# Editing a minibinder against a Pvc16 N-terminal domain-containing protein

The target is a Pvc16 N-terminal domain-containing protein from Cyanophyceae.

Target sequence: MLDDLDSTLKKFLIHGLPDLQNSEETSVSISFELPTEGGMQQKPAINLFLYDVRENLDLRSREWTMQRRGNGTAVKTQPPARVDCSYLITVWVNADDPQQEHHILSKIMKLLFSHSVIPPEMLQGSLQNQELPVVLTSMQSGYLQSPSEFWQVMGGKAKVSLHCTVTIAVPVEKDTGEYPLVLENRPQLSRLS

Starting binder: HRKLSALERAAINMMRFAERMMRRNERRRAKHGHKHFTKDDKEFLEFARSIIERARRILKALQ

Modelled complex:
Amino acid sequence: MLDDLDSTLKKFLIHGLPDLQNSEETSVSISFELPTEGGMQQKPAINLFLYDVRENLDLRSREWTMQRRGNGTAVKTQPPARVDCSYLITVWVNADDPQQEHHILSKIMKLLFSHSVIPPEMLQGSLQNQELPVVLTSMQSGYLQSPSEFWQVMGGKAKVSLHCTVTIAVPVEKDTGEYPLVLENRPQLSRLS
Amino acid sequence: HRKLSALERAAINMMRFAERMMRRNERRRAKHGHKHFTKDDKEFLEFARSIIERARRILKALQ
């Protein structure tokens, strides 16, 4: 599922940023590595690093759903878990070109701010089976706790970055049992009248 | 000799989240009498394992 999410984000960025795939210039690669200089094999690159996964309790439905069966019963289904997957987005360009880095970051930011969901046609693999929209949230302050400490661990100067959280639905249970429908348990009242 | 870095903490938190989700799924299956693995259970466990794999790769890269 997370590999399909990476593929989904890759497709979304490629289709949403067609100017970056110009054949006369080095095409921008998309990677999912630790955001380090040594980890960027191809430049220019947009890197998406998954750094946090947590449940979204605000979007989770607490109500079980009832689904009618043709035999006069209904089944309860538990709502899926809503899970926030947070990515740190950085741009890596050839040395001494911060204007290109800023330009690419600005394009990514405009794309993310213009979408509240991943377009369904971008969904890959197991994400094509999502019953709920795949919510895209651009964050000013993501879930990363100590940005300065993070960049020290990466062995370098702090980089300008974007935060993106994708909320997916993860099924936990779909069918727990069958329950009689109340109206079908009362045919005797119509006969007694 | 050193404190856990922010990145090490993030990886550990991801693993703990995956473990909590697996335990919650097991409790729900037991509570509702479901003993076999459904298609949804397989997807859920695959998701949890992929989170753990990502976290392990982060920790390995920091060694």

None of these binders has been made or tested, so all structures and binding outcomes are computed predictions.

## Helix 1 and the target's Leu2

How does L7V alter the way the binder recognises the target? Predicted recognition improves. In the binder's first helix, Leu7 lies against the target's Leu34, Phe49, Phe150, Val153 and Met154. Valine keeps Phe150, Val153 and Met154, while binder Arg54 loses a hydrogen bond to the backbone of target Leu2. Valine suits this nonpolar patch, but the contacts do not explain the gain. This variant becomes the current lead.

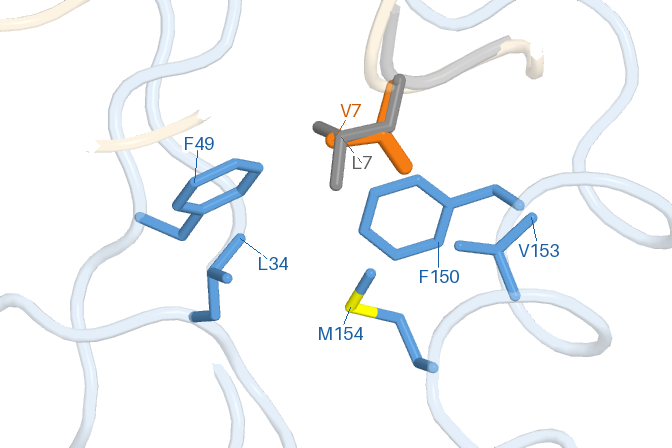
L7V, with the old side chain gray, the new one orange, and target Leu34, Phe49, Phe150, Val153 and Met154 blue. Only one of the repeated predictions is pictured each time, with dashes for its possible hydrogen bonds; the text follows the consensus of the predictions, so the two can differ.

Is the M14T+T38V variant a stronger binder? No, it is predicted to be far weaker, and it cannot be placed reliably on the target. Met14 in helix 1 spans the target strand from Leu50 to Val53, whereas the binder's loop residue Thr38 only grazes target Glu173. A short, polar threonine probably covers that strand poorly, though neither edit is isolated.

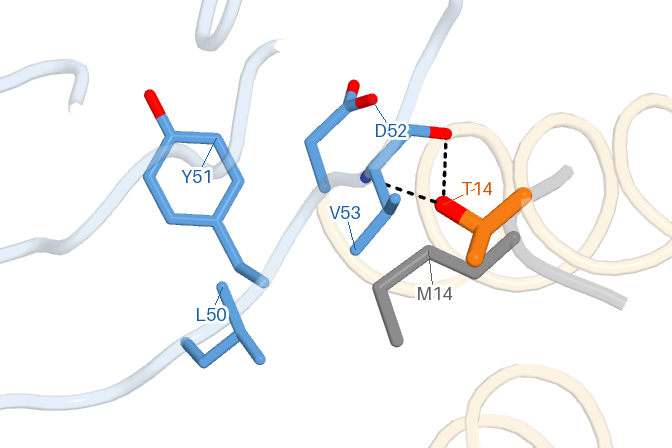
M14T beside target Leu50, Tyr51, Asp52 and Val53.

Is it true that S50A would favor binding over the current lead? No, predicted binding is about the same. Serine and alanine at this helix 2 position both rest against target Leu2, suggesting that the hydroxyl adds little. The lead keeps Ser50.

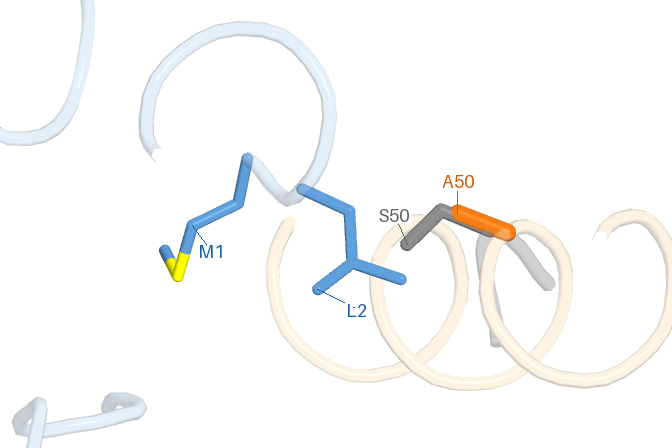
S50A beside target Met1 and Leu2.

Is V7F likely to harm binding? No, it is predicted to be neutral. The ring keeps target Phe150 and Met154, gives up Val153, and reaches Leu34, Pro35 and Phe49. Target Tyr51 now meets binder Ala10 in place of Met14. The patch seems to accept both small and large nonpolar side chains, and Val7 stays.

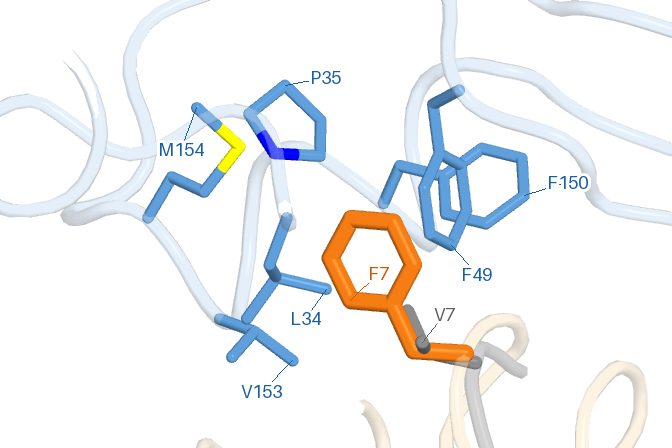
V7F among target Leu34, Pro35, Phe49, Phe150, Val153 and Met154.

Does V7R improve complementarity with the target? No, modelled binding worsens greatly. Arginine keeps valine's partners and adds target Leu34 and a hydrogen bond to the Val153 backbone. Binder Arg54 regains its bond to target Leu2, but binder Met14 loses target Asp52, and binder Arg28 its hydrogen bond to target Gln78. Burying a charge among nonpolar residues probably costs more than the new bonds repay.

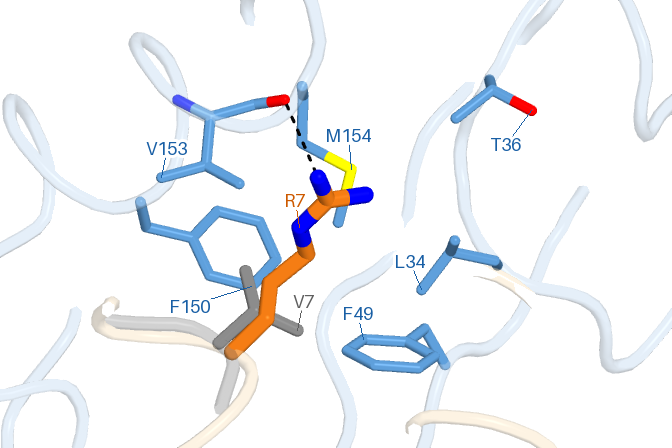
V7R among target Leu34, Thr36, Phe49, Phe150, Val153 and Met154.

## Helix 2 and the target helix around Glu149

Is R54M a gain, a loss or neutral for binding? It is a large predicted loss, with no dependable bound arrangement. Arg54 in the binder's second helix touches target Leu2 and forms salt bridges with Asp3 and Asp6. Methionine has neither a charge nor a side-chain hydrogen bond donor, so it may leave this polar site unsatisfied.

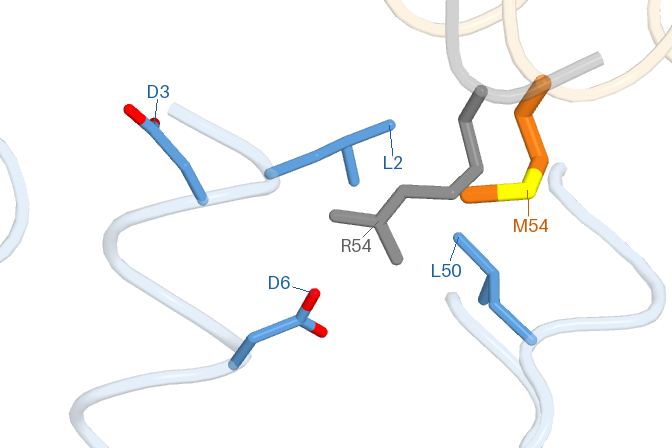
R54M near target Leu2, Asp3, Asp6 and Leu50.

How does T38S+F44A alter recognition? Predicted recognition is essentially unchanged. Binder Ser38 loses threonine's faint contact with target Glu173. Binder Phe44 covers target Val170 and Val172, while alanine only brushes Val170 and Pro171. The binder shifts and its Met21 reaches Val170, perhaps compensating. Its Arg28 loses the bond to target Gln78, but its Asp41 escapes the like charge of Glu173. Neither edit is kept.

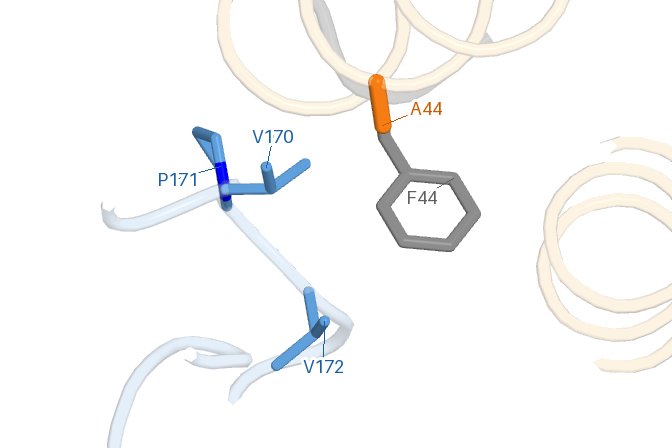
F44A beside target Val170, Pro171 and Val172.

Is the A6G+D40G variant a stronger binder? No, it is expected to be much weaker. Ala6 in helix 1 nestles against target Glu149 and Phe150, with a backbone hydrogen bond to Glu149, and Asp40 in helix 2 leans on target Pro171. The glycines barely reach Glu149 and Pro171. The binder moves, its Val7 and Glu43 leaving target Val153 and Pro171 as its Arg54 meets target Leu50. Glycine removes surface and may loosen both helices, but the blame cannot be divided.

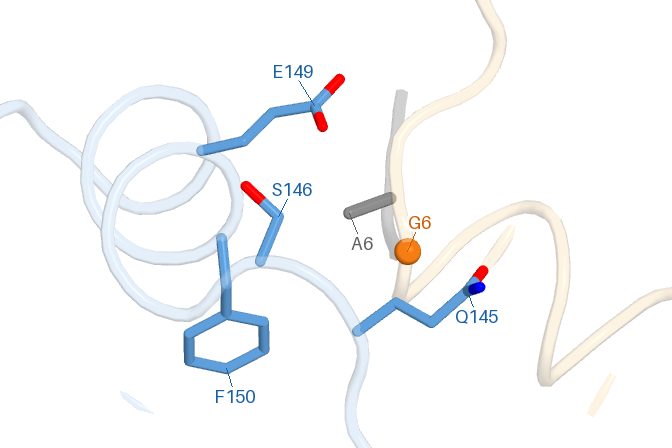
A6G near target Gln145, Ser146, Glu149 and Phe150.

Is it true that A10W+R54H would favor binding? No, computed binding is about level. Ala10 in helix 1 skims target Tyr51, while tryptophan engages Phe49, Tyr51, Leu144 and Phe150. Binder His54 trades target Leu2 and the salt bridges for contact with target Leu50 and a hydrogen bond to its backbone. Binder Ile58 also gains target Leu34. Gains and losses may cancel, and the lead stands.

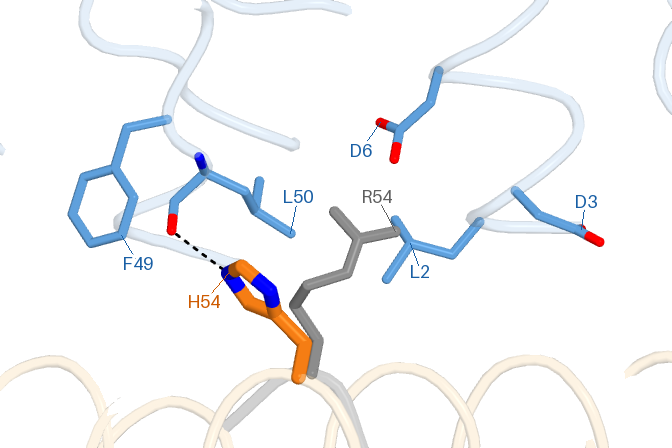
R54H near target Leu2, Asp3, Asp6, Phe49 and Leu50.

Is S5R likely to be harmful? Yes, the predicted harm is large. Ser5, in the binder loop just before helix 1, lightly touches target Glu149 and Val153. Arginine finds no steady partner, binder Arg9 loses its salt bridge to Glu149, and binder Glu43 leaves target Pro171. Extra bulk or charge may disturb the existing pairing.

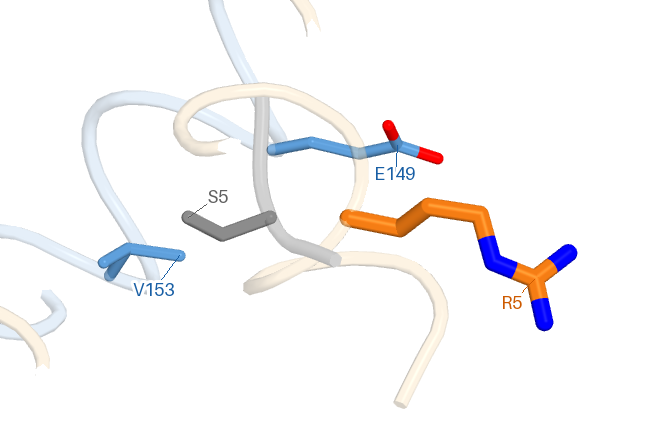
S5R near target Glu149 and Val153.

Does E43D+A61L improve the fit at the interface? No, predicted binding worsens. Both edits lie in helix 2. The shorter Asp43 loses glutamate's contact with target Pro171, while Leu61 settles against target Leu34, which alanine hardly reaches. The added nonpolar contact does not carry the pair, though either edit could be responsible.

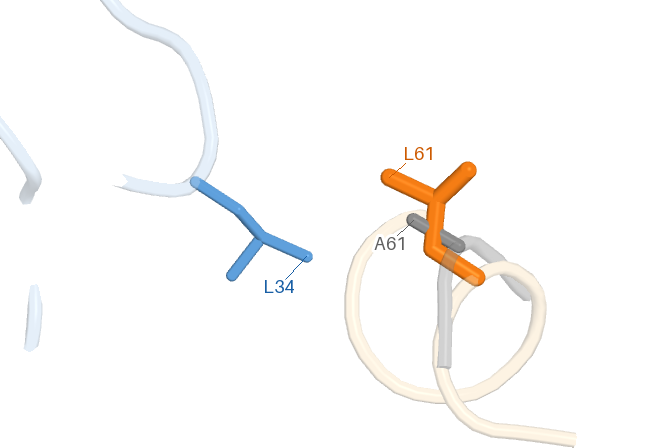
A61L beside target Leu34.

Is R54M+I58L a gain, a loss or neutral? It is a large computed loss, and the binder's placement becomes uncertain. In the lead, binder Arg54 pairs with target Asp3 and Asp6, and Ile58, a turn further along helix 2, sits on target Phe49. R54M fares similarly alone, so this suggests only that I58L cannot rescue it.

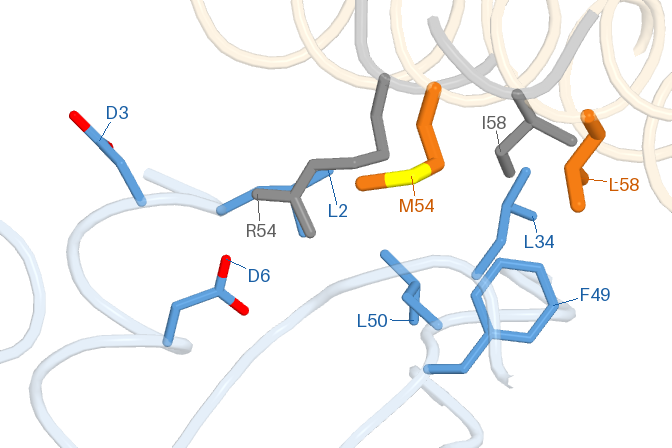
R54M+I58L near target Leu2, Asp3, Asp6, Leu34, Phe49 and Leu50.

How does S50F change recognition of the target? Predicted recognition worsens sharply, and no convincing complex emerges. Binder Ser50 sits against target Leu2. Since alanine is tolerated there, the likely problem is lack of room for a ring rather than loss of the hydroxyl.

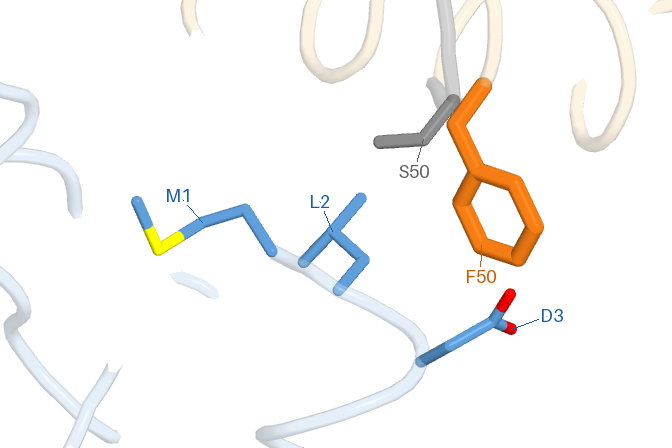
S50F beside target Met1, Leu2 and Asp3.

Does F44A alone make a stronger binder? No, it is predicted to bind about as well. The ring's contact with target Val170 and Val172 again gives way to a light touch on Val170 and Pro171. Binder Arg28 loses its bond to target Gln78, and binder Met21 again reaches Val170, possibly standing in for the ring. The lead retains Phe44.

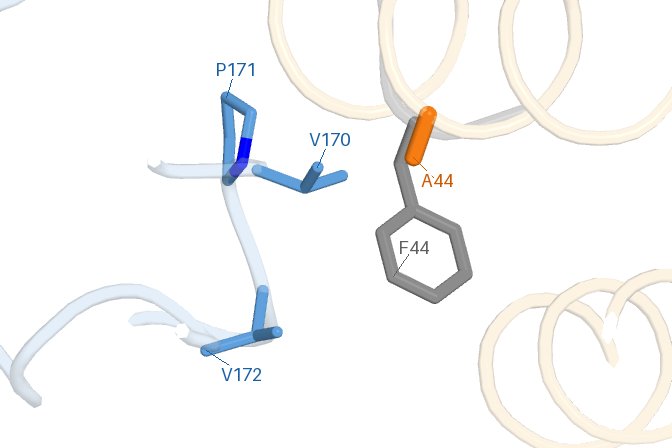
F44A with target Val170, Pro171 and Val172.

## The target strand around Tyr51 and the interface edges

Is it true that M14F would favor binding? No, it is predicted to disfavor binding strongly. Phenylalanine touches the same target residues as methionine, Leu50 through Val53, but binder Ile51 loses Val53. The contacts alone hardly explain so large a drop. A rigid ring may fit the strand less well than a flexible chain.

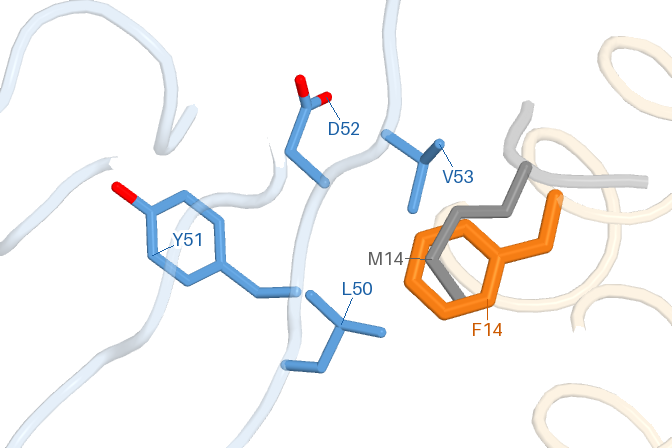
M14F against target Leu50, Tyr51, Asp52 and Val53.

Is A6I likely to harm binding? No, it is predicted to help. At the start of helix 1, isoleucine preserves alanine's contacts with target Glu149 and Phe150, including the backbone hydrogen bond, and extends to Leu144 and Ser146. The larger nonpolar side chain probably fills space that alanine leaves open. This variant, which also carries L7V, becomes the current lead.

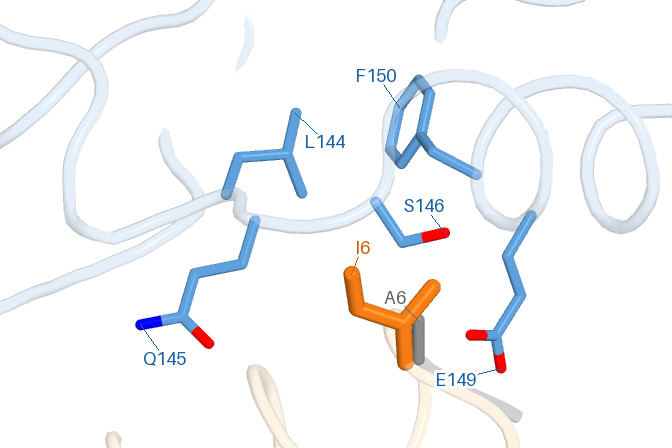
A6I among target Leu144, Gln145, Ser146, Glu149 and Phe150.

Does N25Y+R54H improve complementarity? Yes, modelled binding improves. Asn25 in helix 1 has no steady partner, whereas tyrosine lies against target Val172. Binder His54 exchanges the salt bridges to target Asp3 and Asp6 for contact with Leu50 and a hydrogen bond to its backbone, while binder Glu43 loses target Pro171. Either new contact could help, but neither edit is tried alone. Both join the lead.

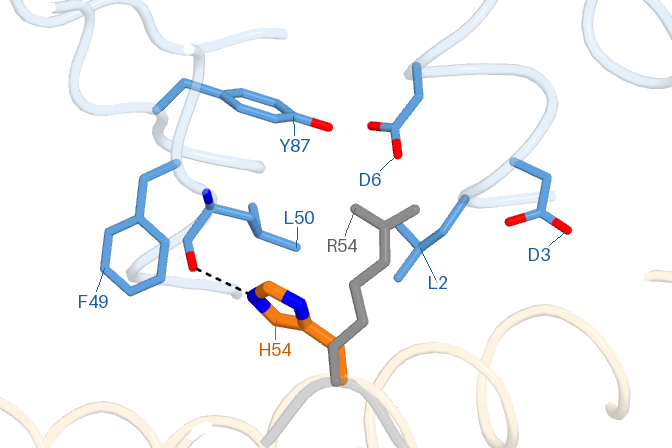
R54H near target Leu2, Asp3, Asp6, Phe49, Leu50 and Tyr87.

## The whole interface

The best design is A6I+L7V+N25Y+R54H. It is predicted to bind far better than the start, and its interface is modelled with confidence.

Final binder: HRKLSIVERAAINMMRFAERMMRRYERRRAKHGHKHFTKDDKEFLEFARSIIEHARRILKALQ

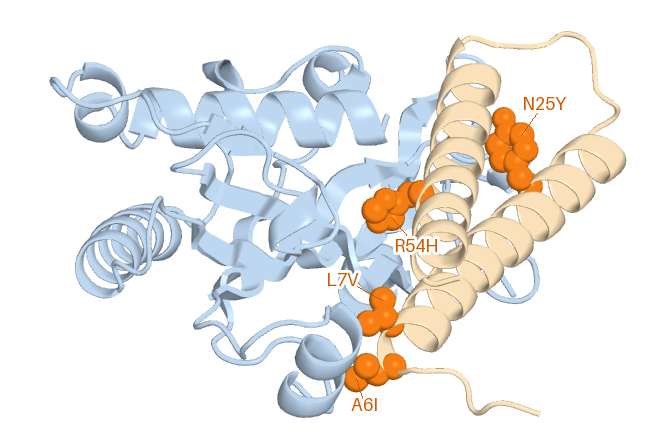
The final complex, with the target pale blue, the binder pale orange, and side chains that differ from the start as orange spheres.

The predictions favor nonpolar side chains against the target's Glu149 to Met154 region: isoleucine at binder position 6, and valine or phenylalanine at 7. Beside them, they favor keeping binder Ser5 and the salt bridge from Arg9. On the target strand from Leu50 to Val53, binder Met14 does far better than phenylalanine, or than threonine paired with T38V. Binder Phe17 and Phe47 also make broad contacts, though no variant probes them.

In helix 2, the predictions favor a small residue at 50 and, apparently, a hydrogen bond donor at 54: arginine for the target's aspartates, or histidine for its Leu50 backbone. Histidine appears only alongside other edits, including the Tyr25 that reaches target Val172. The ring at binder position 44 looks dispensable.

The binder changes they disfavor are arginine at 5 or 7, a bulky ring at 14 or 50, methionine at 54, and the pairs M14T+T38V, A6G+D40G and E43D+A61L.